# Design review: a nanobody against RusA

The target is a bacterial RusA family crossover junction endodeoxyribonuclease.

Target sequence: MIELPITPVPKPRMTRADRWKQRECVIRYWEFKDNIRSEFHDNNYTFPVPAHVIFLMPIPQSWSQKKQQKMLGQPHLQRPDKDNLEKAILDALFEEDSHVWDGRVSKFWSRTGKILIKEITPCCYIFD

Starting nanobody, numbered sequentially: DVQLVESGGGLVQAGGSLRLSCAASGFTFDYKSMYWGRQAPGKGREWVSGIYDAEKFEAYASSVKGRFTISRDNAKNTLYLQMNNLKPEDTALYYCVKNREPYTTLDVLDDAFYYWGQGTQVTVSS

In silico complex, binder last:
């Protein structure tokens, strides 16, 4: 199982002006891509296919202690969307990702931001 | 351990140039986003420039854009800042900066989430 100590960041909608304007969401995404690539390189990770990619979303420190306790480990039911989070990690790792034909994506509230990636059994049923 | 050692600072007249270097060790330098920050006397820390590996892109604070150039030499594990047309307001302690675990992108150049070197002093006389 791959464990990345990296807060999940979604792929933003990119414009041609972003390189000149240096919008915060784009700068954040650029650093995220570097963090993903460096962790895979430093640890000799290979992205498994198929994988379960689990996004652990950090609980806001502005919430009351009671709300933080309540939400810990619960499904993350707000933006960013799981498909945008998955796209961000695949774009960091691959120029082209058509080989990623199967997988699972989940997101949960957590104390710290992390990304977990584990190999899973392929979907088994076309031929019976 | 991560180590960041800056050099190349000094006293220079306004309009002059300096080139800062940062020798990096204790991590794989390739693939990493790297930054320059500065702190003027009696002021808070300020982000100056960043270099991003995946996008092959360099970003600059508006106050230095067009005058400063960030670059890197991966074979030497070294980050550079070429500073041209220096102004008295560029007087500061300049730091080489790298993010640290846990990797968050929420705060730019917060001590809790970034390694800062010891710094190299740049003084620009009028």
């Amino acid at each position: 199982m791959i464990e990345l100590p990296i807060t999940p960041v979604p792929k933003p909608r990119m414009t041609r002006a972003d390189r000149w304007k240096q919008r915060e969401c784009v700068i954040r995404y650029w650093e995220f891509k570097d963090n993903i690539r460096s962790e895979f390189h430093d640890n000799n990770y290979t992205f498994p296919v198929p994988a379960h990619v689990i996004f652990l979303m950090p609980i806001p420190q502005s919430w009351s202690q009671k709300k933080q306790q309540k939400m810990l480990g619960q499904p993350h039911l707000q933006r960013p969307d799981k498909d945008n989070l998955e796209k961000a990690i695949l774009d960091a790792l691959f120029e082209e990702d058509s080989h990623v034909w199967d997988g699972r994506v989940s997101k949960f509230w957590s104390r710290t931001g992390k990304i977990l990636i584990k190999e899973i059994t392929p979907c088994c049923y076309i031929f019976d | 351990d991560v180590q960041l050692v800056e050099s190349g600072g000094g006293l220079v007249q306004a309009g002059g140039s300096l080139r800062l270097s940062c020798a990096a060790s204790g991590f794989t330098f390739d693939y990493k986003s790297m930054y320059w920050g500065r702190q003027a006397p009696g002021k808070g820390r300020e982000w100056v420039s960043g270099i991003y590996d995946a996008e092959k892109f360099e970003a600059y604070a508006s106050s230095v854009k067009g005058r400063f150039t960030i670059s890197r030499d991966n074979a030497k594990n070294t980050l550079y800042l070429q500073m041209n047309n220096l102004k008295p307001e560029d007087t500061a302690l300049y730091y080489c900066v790298k993010n640290r675990e846990p990797y968050t992108t929420l705060d730019v150049l917060d001590d809790a989430f970034y390694y800062w070197g010891q710094g190299t002093q740049v003084t620009v006389s009028s």

All structures and binding effects here are computed, not measured.

## 1. Phe57→Pro/Tyr114→Ala

In the starting design, the first reference, binder Phe57 rests against target Arg19 and Trp30, and binder Tyr114 hydrogen-bonds to target Glu31. With both replaced, predicted binding drops sharply.

The mutant has no reliable pose. Proline may distort CDR2, and alanine cannot supply tyrosine's hydrogen bond.

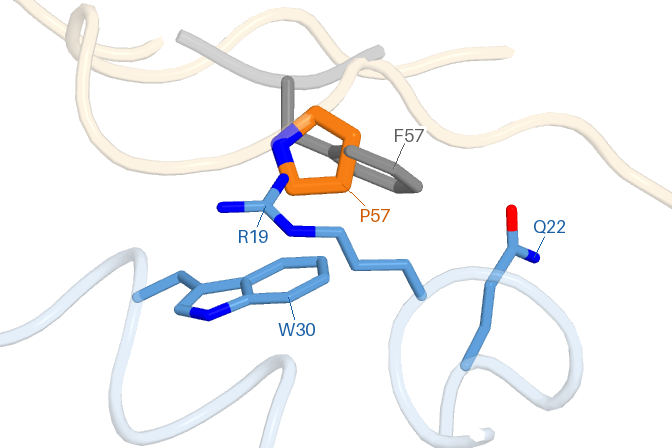
Phe57→Pro overlaid on the reference pose, with the old side chain gray, the new one orange, and target Arg19, Gln22 and Trp30 blue. Each close-up shows one of several predicted models, with close polar atoms joined by dashes; some don't hold up in repeat predictions, and the text doesn't count them.

## 2. Asp53→Gly/Tyr103→Ser/Thr105→Ser

Binder Asp53 salt-bridges target Arg37, Tyr103 lies against target Pro5, Ile6, Asn35 and Glu39, and Thr105 meets target Arg28 and Glu31. With these replacements, affinity is expected to decrease greatly.

No dependable complex emerges. Losing the broadly packed tyrosine ring is a plausible cause, though all three side chains shrink.

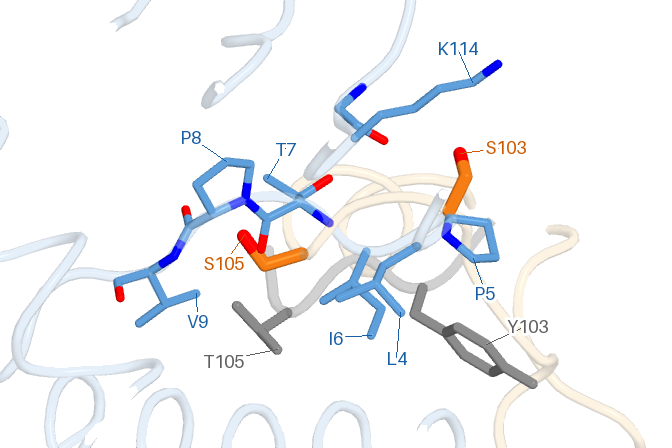
Tyr103→Ser/Thr105→Ser overlaid on the reference pose, near target Pro5, Ile6 and Thr7.

## 3. Tyr35→His/Tyr114→Asp

Both binder tyrosines hydrogen-bond to target Glu31. Through these replacements, modelled affinity falls steeply.

The binder's placement is uncertain. Histidine may be too short to keep the bond, and aspartate probably repels the target glutamate.

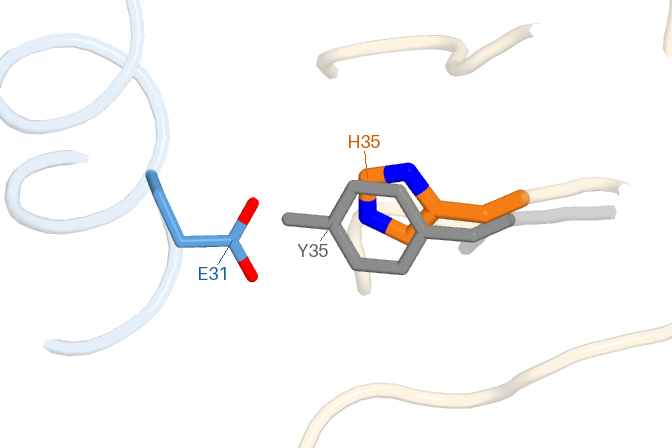
Tyr35→His beside target Glu31.

## 4. Tyr31→Arg/Phe57→Val/Tyr114→Val

Binder Tyr31 leans on target Ser38 and His41, Phe57 on target Arg19 and Trp30, and Tyr114 bonds to target Glu31. All three are altered, and the predicted grip loosens greatly.

No convincing pose results. Every mutant so far lacking Tyr114 fares badly, which suggests its bond matters, although none isolates it.

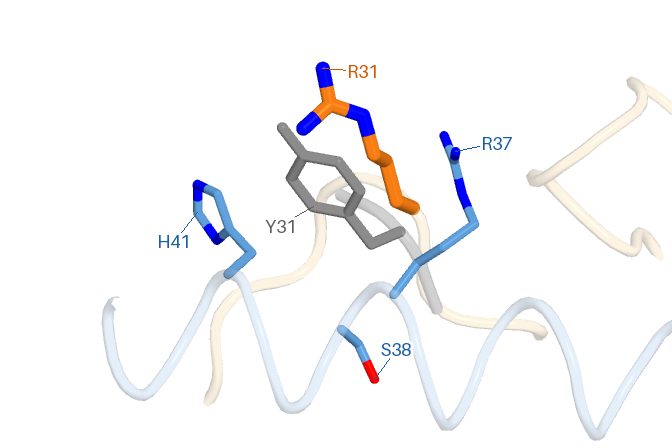
Tyr31→Arg overlaid on the reference pose, with target Arg37, Ser38 and His41.

## 5. Thr28→Ala/Tyr31→Phe/Ser33→Arg

In the binder's CDR1, Thr28 and Ser33 hydrogen-bond to target Asp42 and Asp34 respectively, while Tyr31 contacts target Ser38 and His41. Assessed against the target, the mutant shows a large loss in computed affinity.

Its binding mode is unresolved. All three hydroxyls disappear, and arginine may be too bulky for serine's place despite the acid nearby.

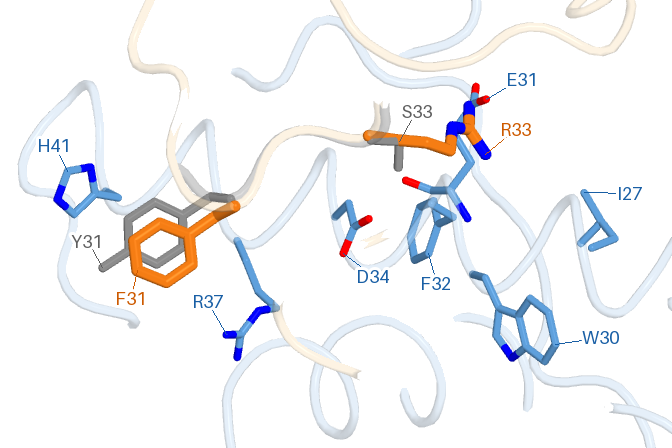
Tyr31→Phe/Ser33→Arg overlaid on the reference pose, near target Trp30, Asp34 and His41.

## 6. Ser33→Glu/Phe57→Ser/Thr105→Tyr

Binder Ser33 bonds to target Asp34, Phe57 touches target Arg19 and Trp30, and Thr105 touches target Arg28 and Glu31. Mutant versus reference in predicted binding: a wide advantage to the reference.

The mutant cannot be placed reliably. Glutamate probably repels target Asp34, and the new tyrosine may crowd CDR3.

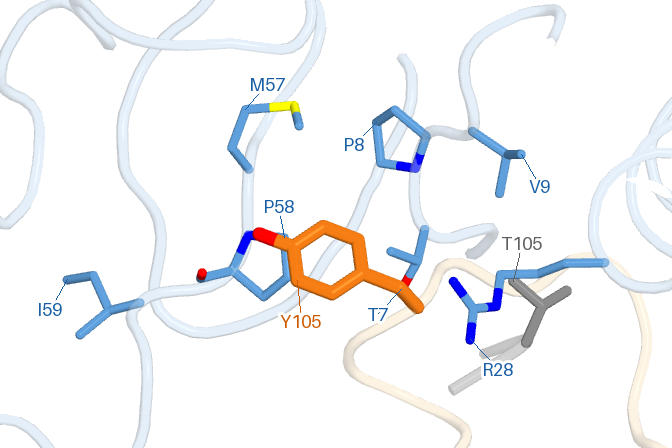
Thr105→Tyr overlaid on the reference pose, near target Thr7, Val9 and Arg28.

## 7. Glu101→Arg

Binder Glu101, in CDR3, touches target Pro5 and sits near the like-charged target Glu39. With arginine there, predicted binding rises, and this mutant becomes the reference.

Arg101 keeps the proline contact and salt-bridges target Glu39, which also gains a hydrogen bond from binder Tyr103. Binder Thr105 loses contact with target Glu31. Turning repulsion into attraction likely explains the gain.

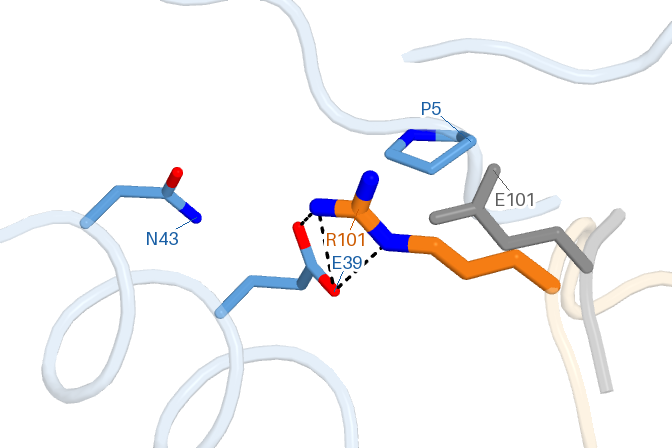
Glu101→Arg with target Pro5, Glu39 and Asn43.

## 8. Tyr31→Ser/Tyr35→Glu/Tyr103→Phe

Binder Tyr31 now only grazes target Asp34 and Arg37, while Tyr35 and Tyr103 hydrogen-bond to target Glu31 and Glu39 respectively. Given these replacements, affinity is expected to decrease sharply.

No trustworthy pose appears. The new glutamate would face target Glu31, a likely repulsion, and phenylalanine lacks tyrosine's hydrogen-bonding hydroxyl.

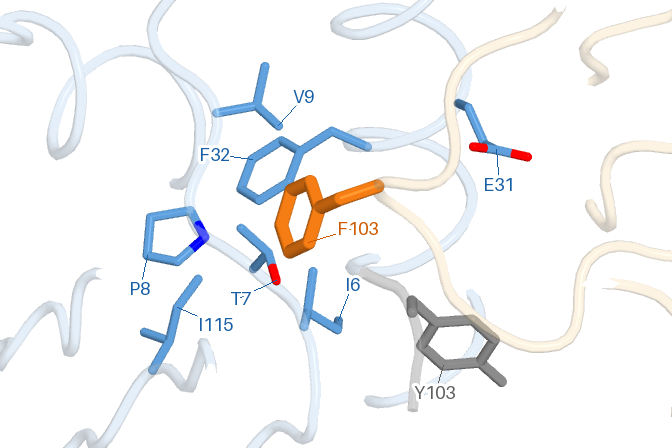
Tyr103→Phe overlaid on the reference pose, near target Ile6, Thr7 and Phe32.

## 9. Thr28→Ser/Asp53→Gln

Binder Thr28 hydrogen-bonds to target Asp42. Binder Asp53 salt-bridges target Arg37, but its backbone bond to target Asp34 holds two acids close together. Through this pair of replacements, modelled affinity rises, and both carry forward.

Both hydrogen bonds survive, and binder Lys32 gains one to target Asn35. Target Arg37 loses the salt bridge and its contact with binder Ala54. Relieving the repulsion may outweigh those losses, though Ser28 could also contribute.

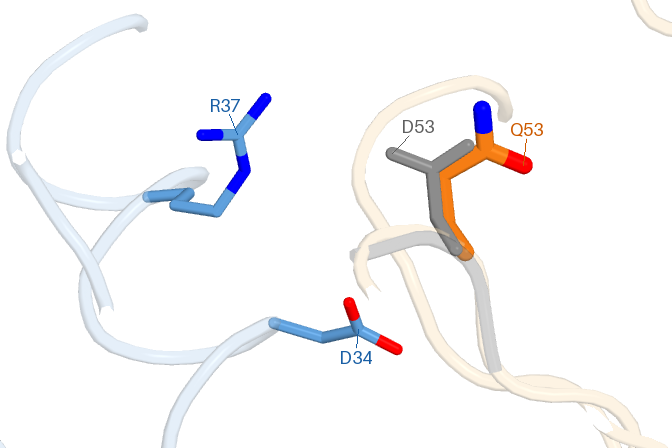
Asp53→Gln with target Asp34 and Arg37.

## 10. Asn99→Ser/Arg101→Val/Tyr103→Thr

Binder Asn99 hydrogen-bonds to target Glu31 and Asn35. Binder Arg101 and Tyr103 engage target Glu39, and the tyrosine's backbone pairs with target Pro5 and Thr7. CDR3 is altered at all three sites, and the predicted grip loosens.

Ser99 keeps only the bond to target Asn35, Val101 touches target Pro5 with no salt bridge, and Thr103 scarcely reaches the target loop. The lost charge pair and ring packing probably account for the decline.

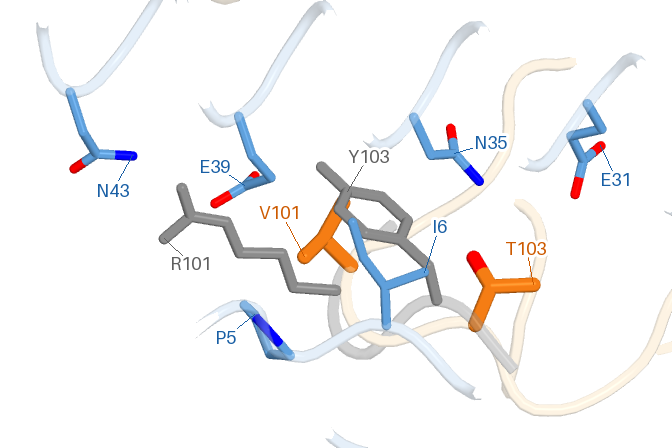
Arg101→Val/Tyr103→Thr with target Pro5, Ile6, Asn35 and Glu39.

## 11. Tyr31→Phe/Arg101→His

Binder Tyr31 lies along target Arg37, Ser38 and His41, hydrogen-bonding to the last, and binder Arg101 pairs with target Glu39. Evaluated against the target, the mutant shows a large loss in predicted affinity.

Phe31 preserves the packing without the bond, and His101 makes no lasting contact. Histidine, shorter and mostly neutral, seems a poor substitute for arginine, but the missing hydroxyl may matter too.

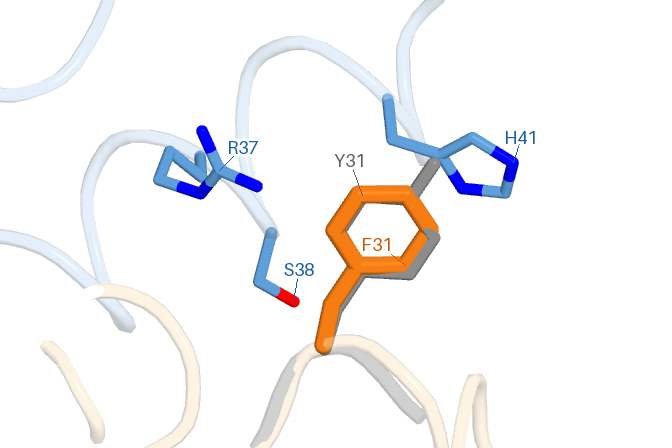
Tyr31→Phe with target Arg37, Ser38 and His41.

## 12. Phe57→Glu/Asn99→Ser/Asp107→Asn

Binder Phe57 rests on target Arg19 and Trp30, Asn99 bonds to target Glu31 and Asn35, and binder Asp107 has no stable target partner. Mutant versus reference in computed binding: advantage to the mutant, which becomes the reference.

Glu57 retains only target Trp30, Ser99 only target Asn35, and binder Asn107 remains unengaged. These contacts do not explain the gain. It does suggest that Asn99→Ser is not the main fault in mutant 10.

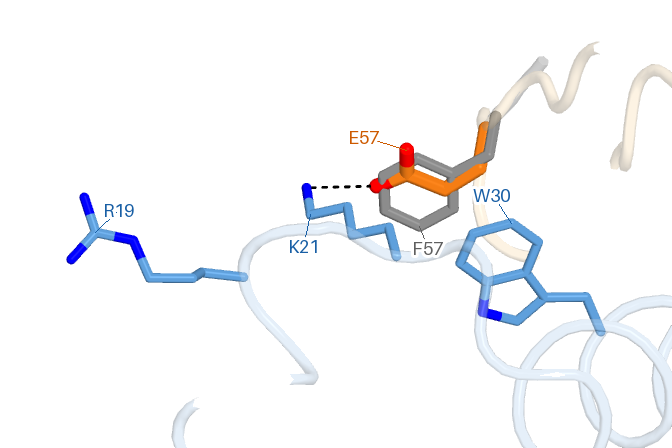
Phe57→Glu with target Arg19, Lys21 and Trp30.

## 13. Lys32→Leu

Binder Lys32 hydrogen-bonds to target Asn35. With leucine there, predicted binding holds about steady, and the reference keeps lysine.

Leu32 settles against target Ser38, while target Asn35 loses its bonds to binder positions 32 and 99. The new packing may roughly offset those losses.

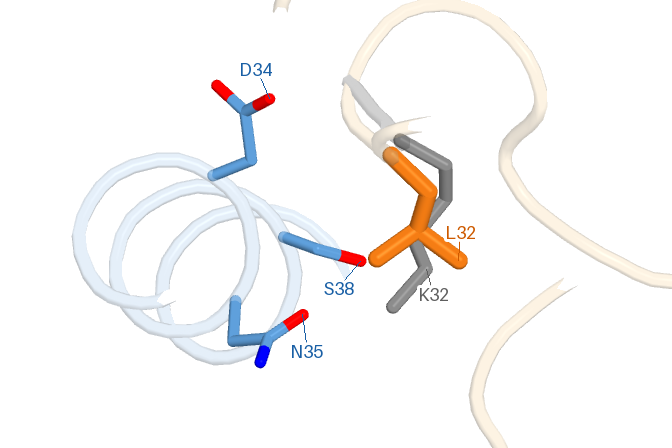
Lys32→Leu with target Asp34, Asn35 and Ser38.

## 14. Tyr31→Ala/Glu55→Asp/Tyr103→Trp

Binder Tyr31 covers target Arg37, Ser38 and His41, Glu55 touches target Trp30 and salt-bridges target Lys33, and Tyr103 spans the target's Pro5–Thr7 loop and neighboring helix. With these replacements, affinity is expected to decrease greatly.

The binder shifts: Ala31 merely brushes target Asp34, Asp55 has no stable contact, and Trp103 retains only target Asn35. Alanine and aspartate may be too short, and tryptophan too large.

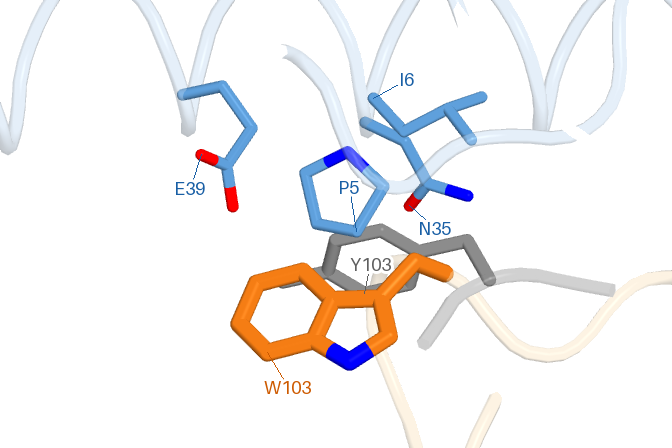
Tyr103→Trp with target Pro5, Ile6, Asn35 and Glu39.

## 15. Lys32→Thr/Leu106→Arg

Binder Lys32 bonds to target Asn35, and binder Leu106 lies against target Arg28. Through these replacements, modelled affinity falls steeply.

The pose moves, leaving Thr32 skimming target Asp34 and binder Arg106 without a lasting partner. Since Lys32→Leu is tolerated, repulsion between the arginines is a reasonable suspect, though threonine is not cleared.

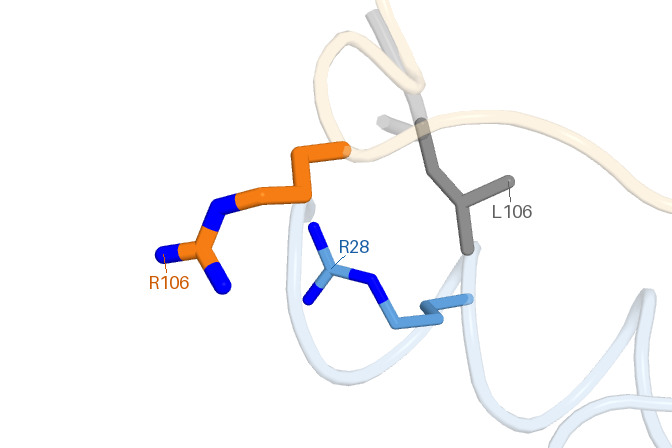
Leu106→Arg beside target Arg28, with the reference binder overlaid on the new pose.

## 16. Ser33→Asn/Ser99→Thr/Thr104→Met

Binder Ser33 and Ser99 hydrogen-bond to target Asp34 and Asn35 respectively, while Thr104 grazes target Thr7. The binder is altered at all three, and its predicted grip loosens greatly.

No reliable pose is found. Crowding at binder position 33 would fit the arginine, glutamate and asparagine results alike, though each comes with other replacements.

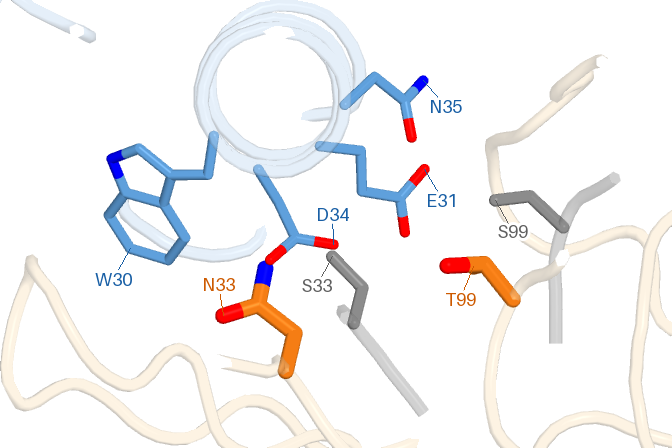
Ser33→Asn/Ser99→Thr with target Glu31, Asp34 and Asn35.

## The resulting design and what the target favors

The best design is mutant 12, carrying Thr28→Ser/Asp53→Gln/Phe57→Glu/Asn99→Ser/Glu101→Arg/Asp107→Asn. It is predicted to bind far better than the start, with a confidently modelled interface.

Final sequence: DVQLVESGGGLVQAGGSLRLSCAASGFSFDYKSMYWGRQAPGKGREWVSGIYQAEKEEAYASSVKGRFTISRDNAKNTLYLQMNNLKPEDTALYYCVKSRRPYTTLNVLDDAFYYWGQGTQVTVSS

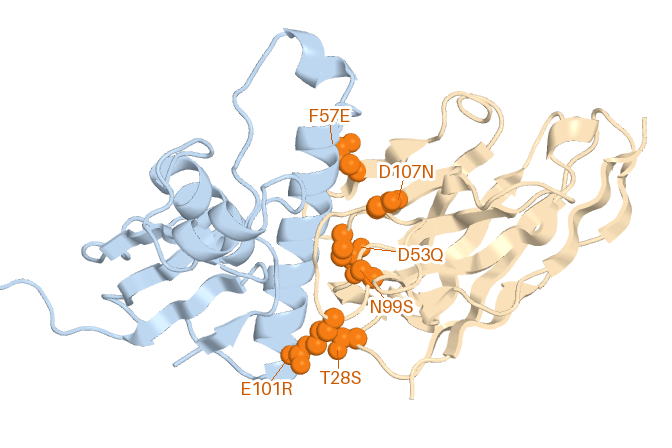
The final complex, with the target pale blue, the binder pale orange and the replaced side chains as orange spheres.

The predictions favor a binder that complements the acidic face of the target helix. The clearest case is binder Arg101 opposite target Glu39, the only gain traced to a single replacement. Combined replacements point to neutral Gln53 and small Ser33 beside target Asp34, and to Tyr35 and Tyr114 as hydrogen-bond donors to target Glu31.

Around that core, the models favor binder Tyr103 between the target's loop and helix, Tyr31 against target His41, Glu55 reaching target Lys33, and uncharged Leu106 beside target Arg28. Other binder positions look more forgiving: 28 and 99 accept serine, 32 leucine, and 57 glutamate.

The predictions argue against acids facing target Glu31, Asp34 or Glu39 and, more tentatively, against bulk at binder position 33, positive charge at 106, and replacing binder Tyr31, Tyr35, Tyr103 or Tyr114, even with other aromatics.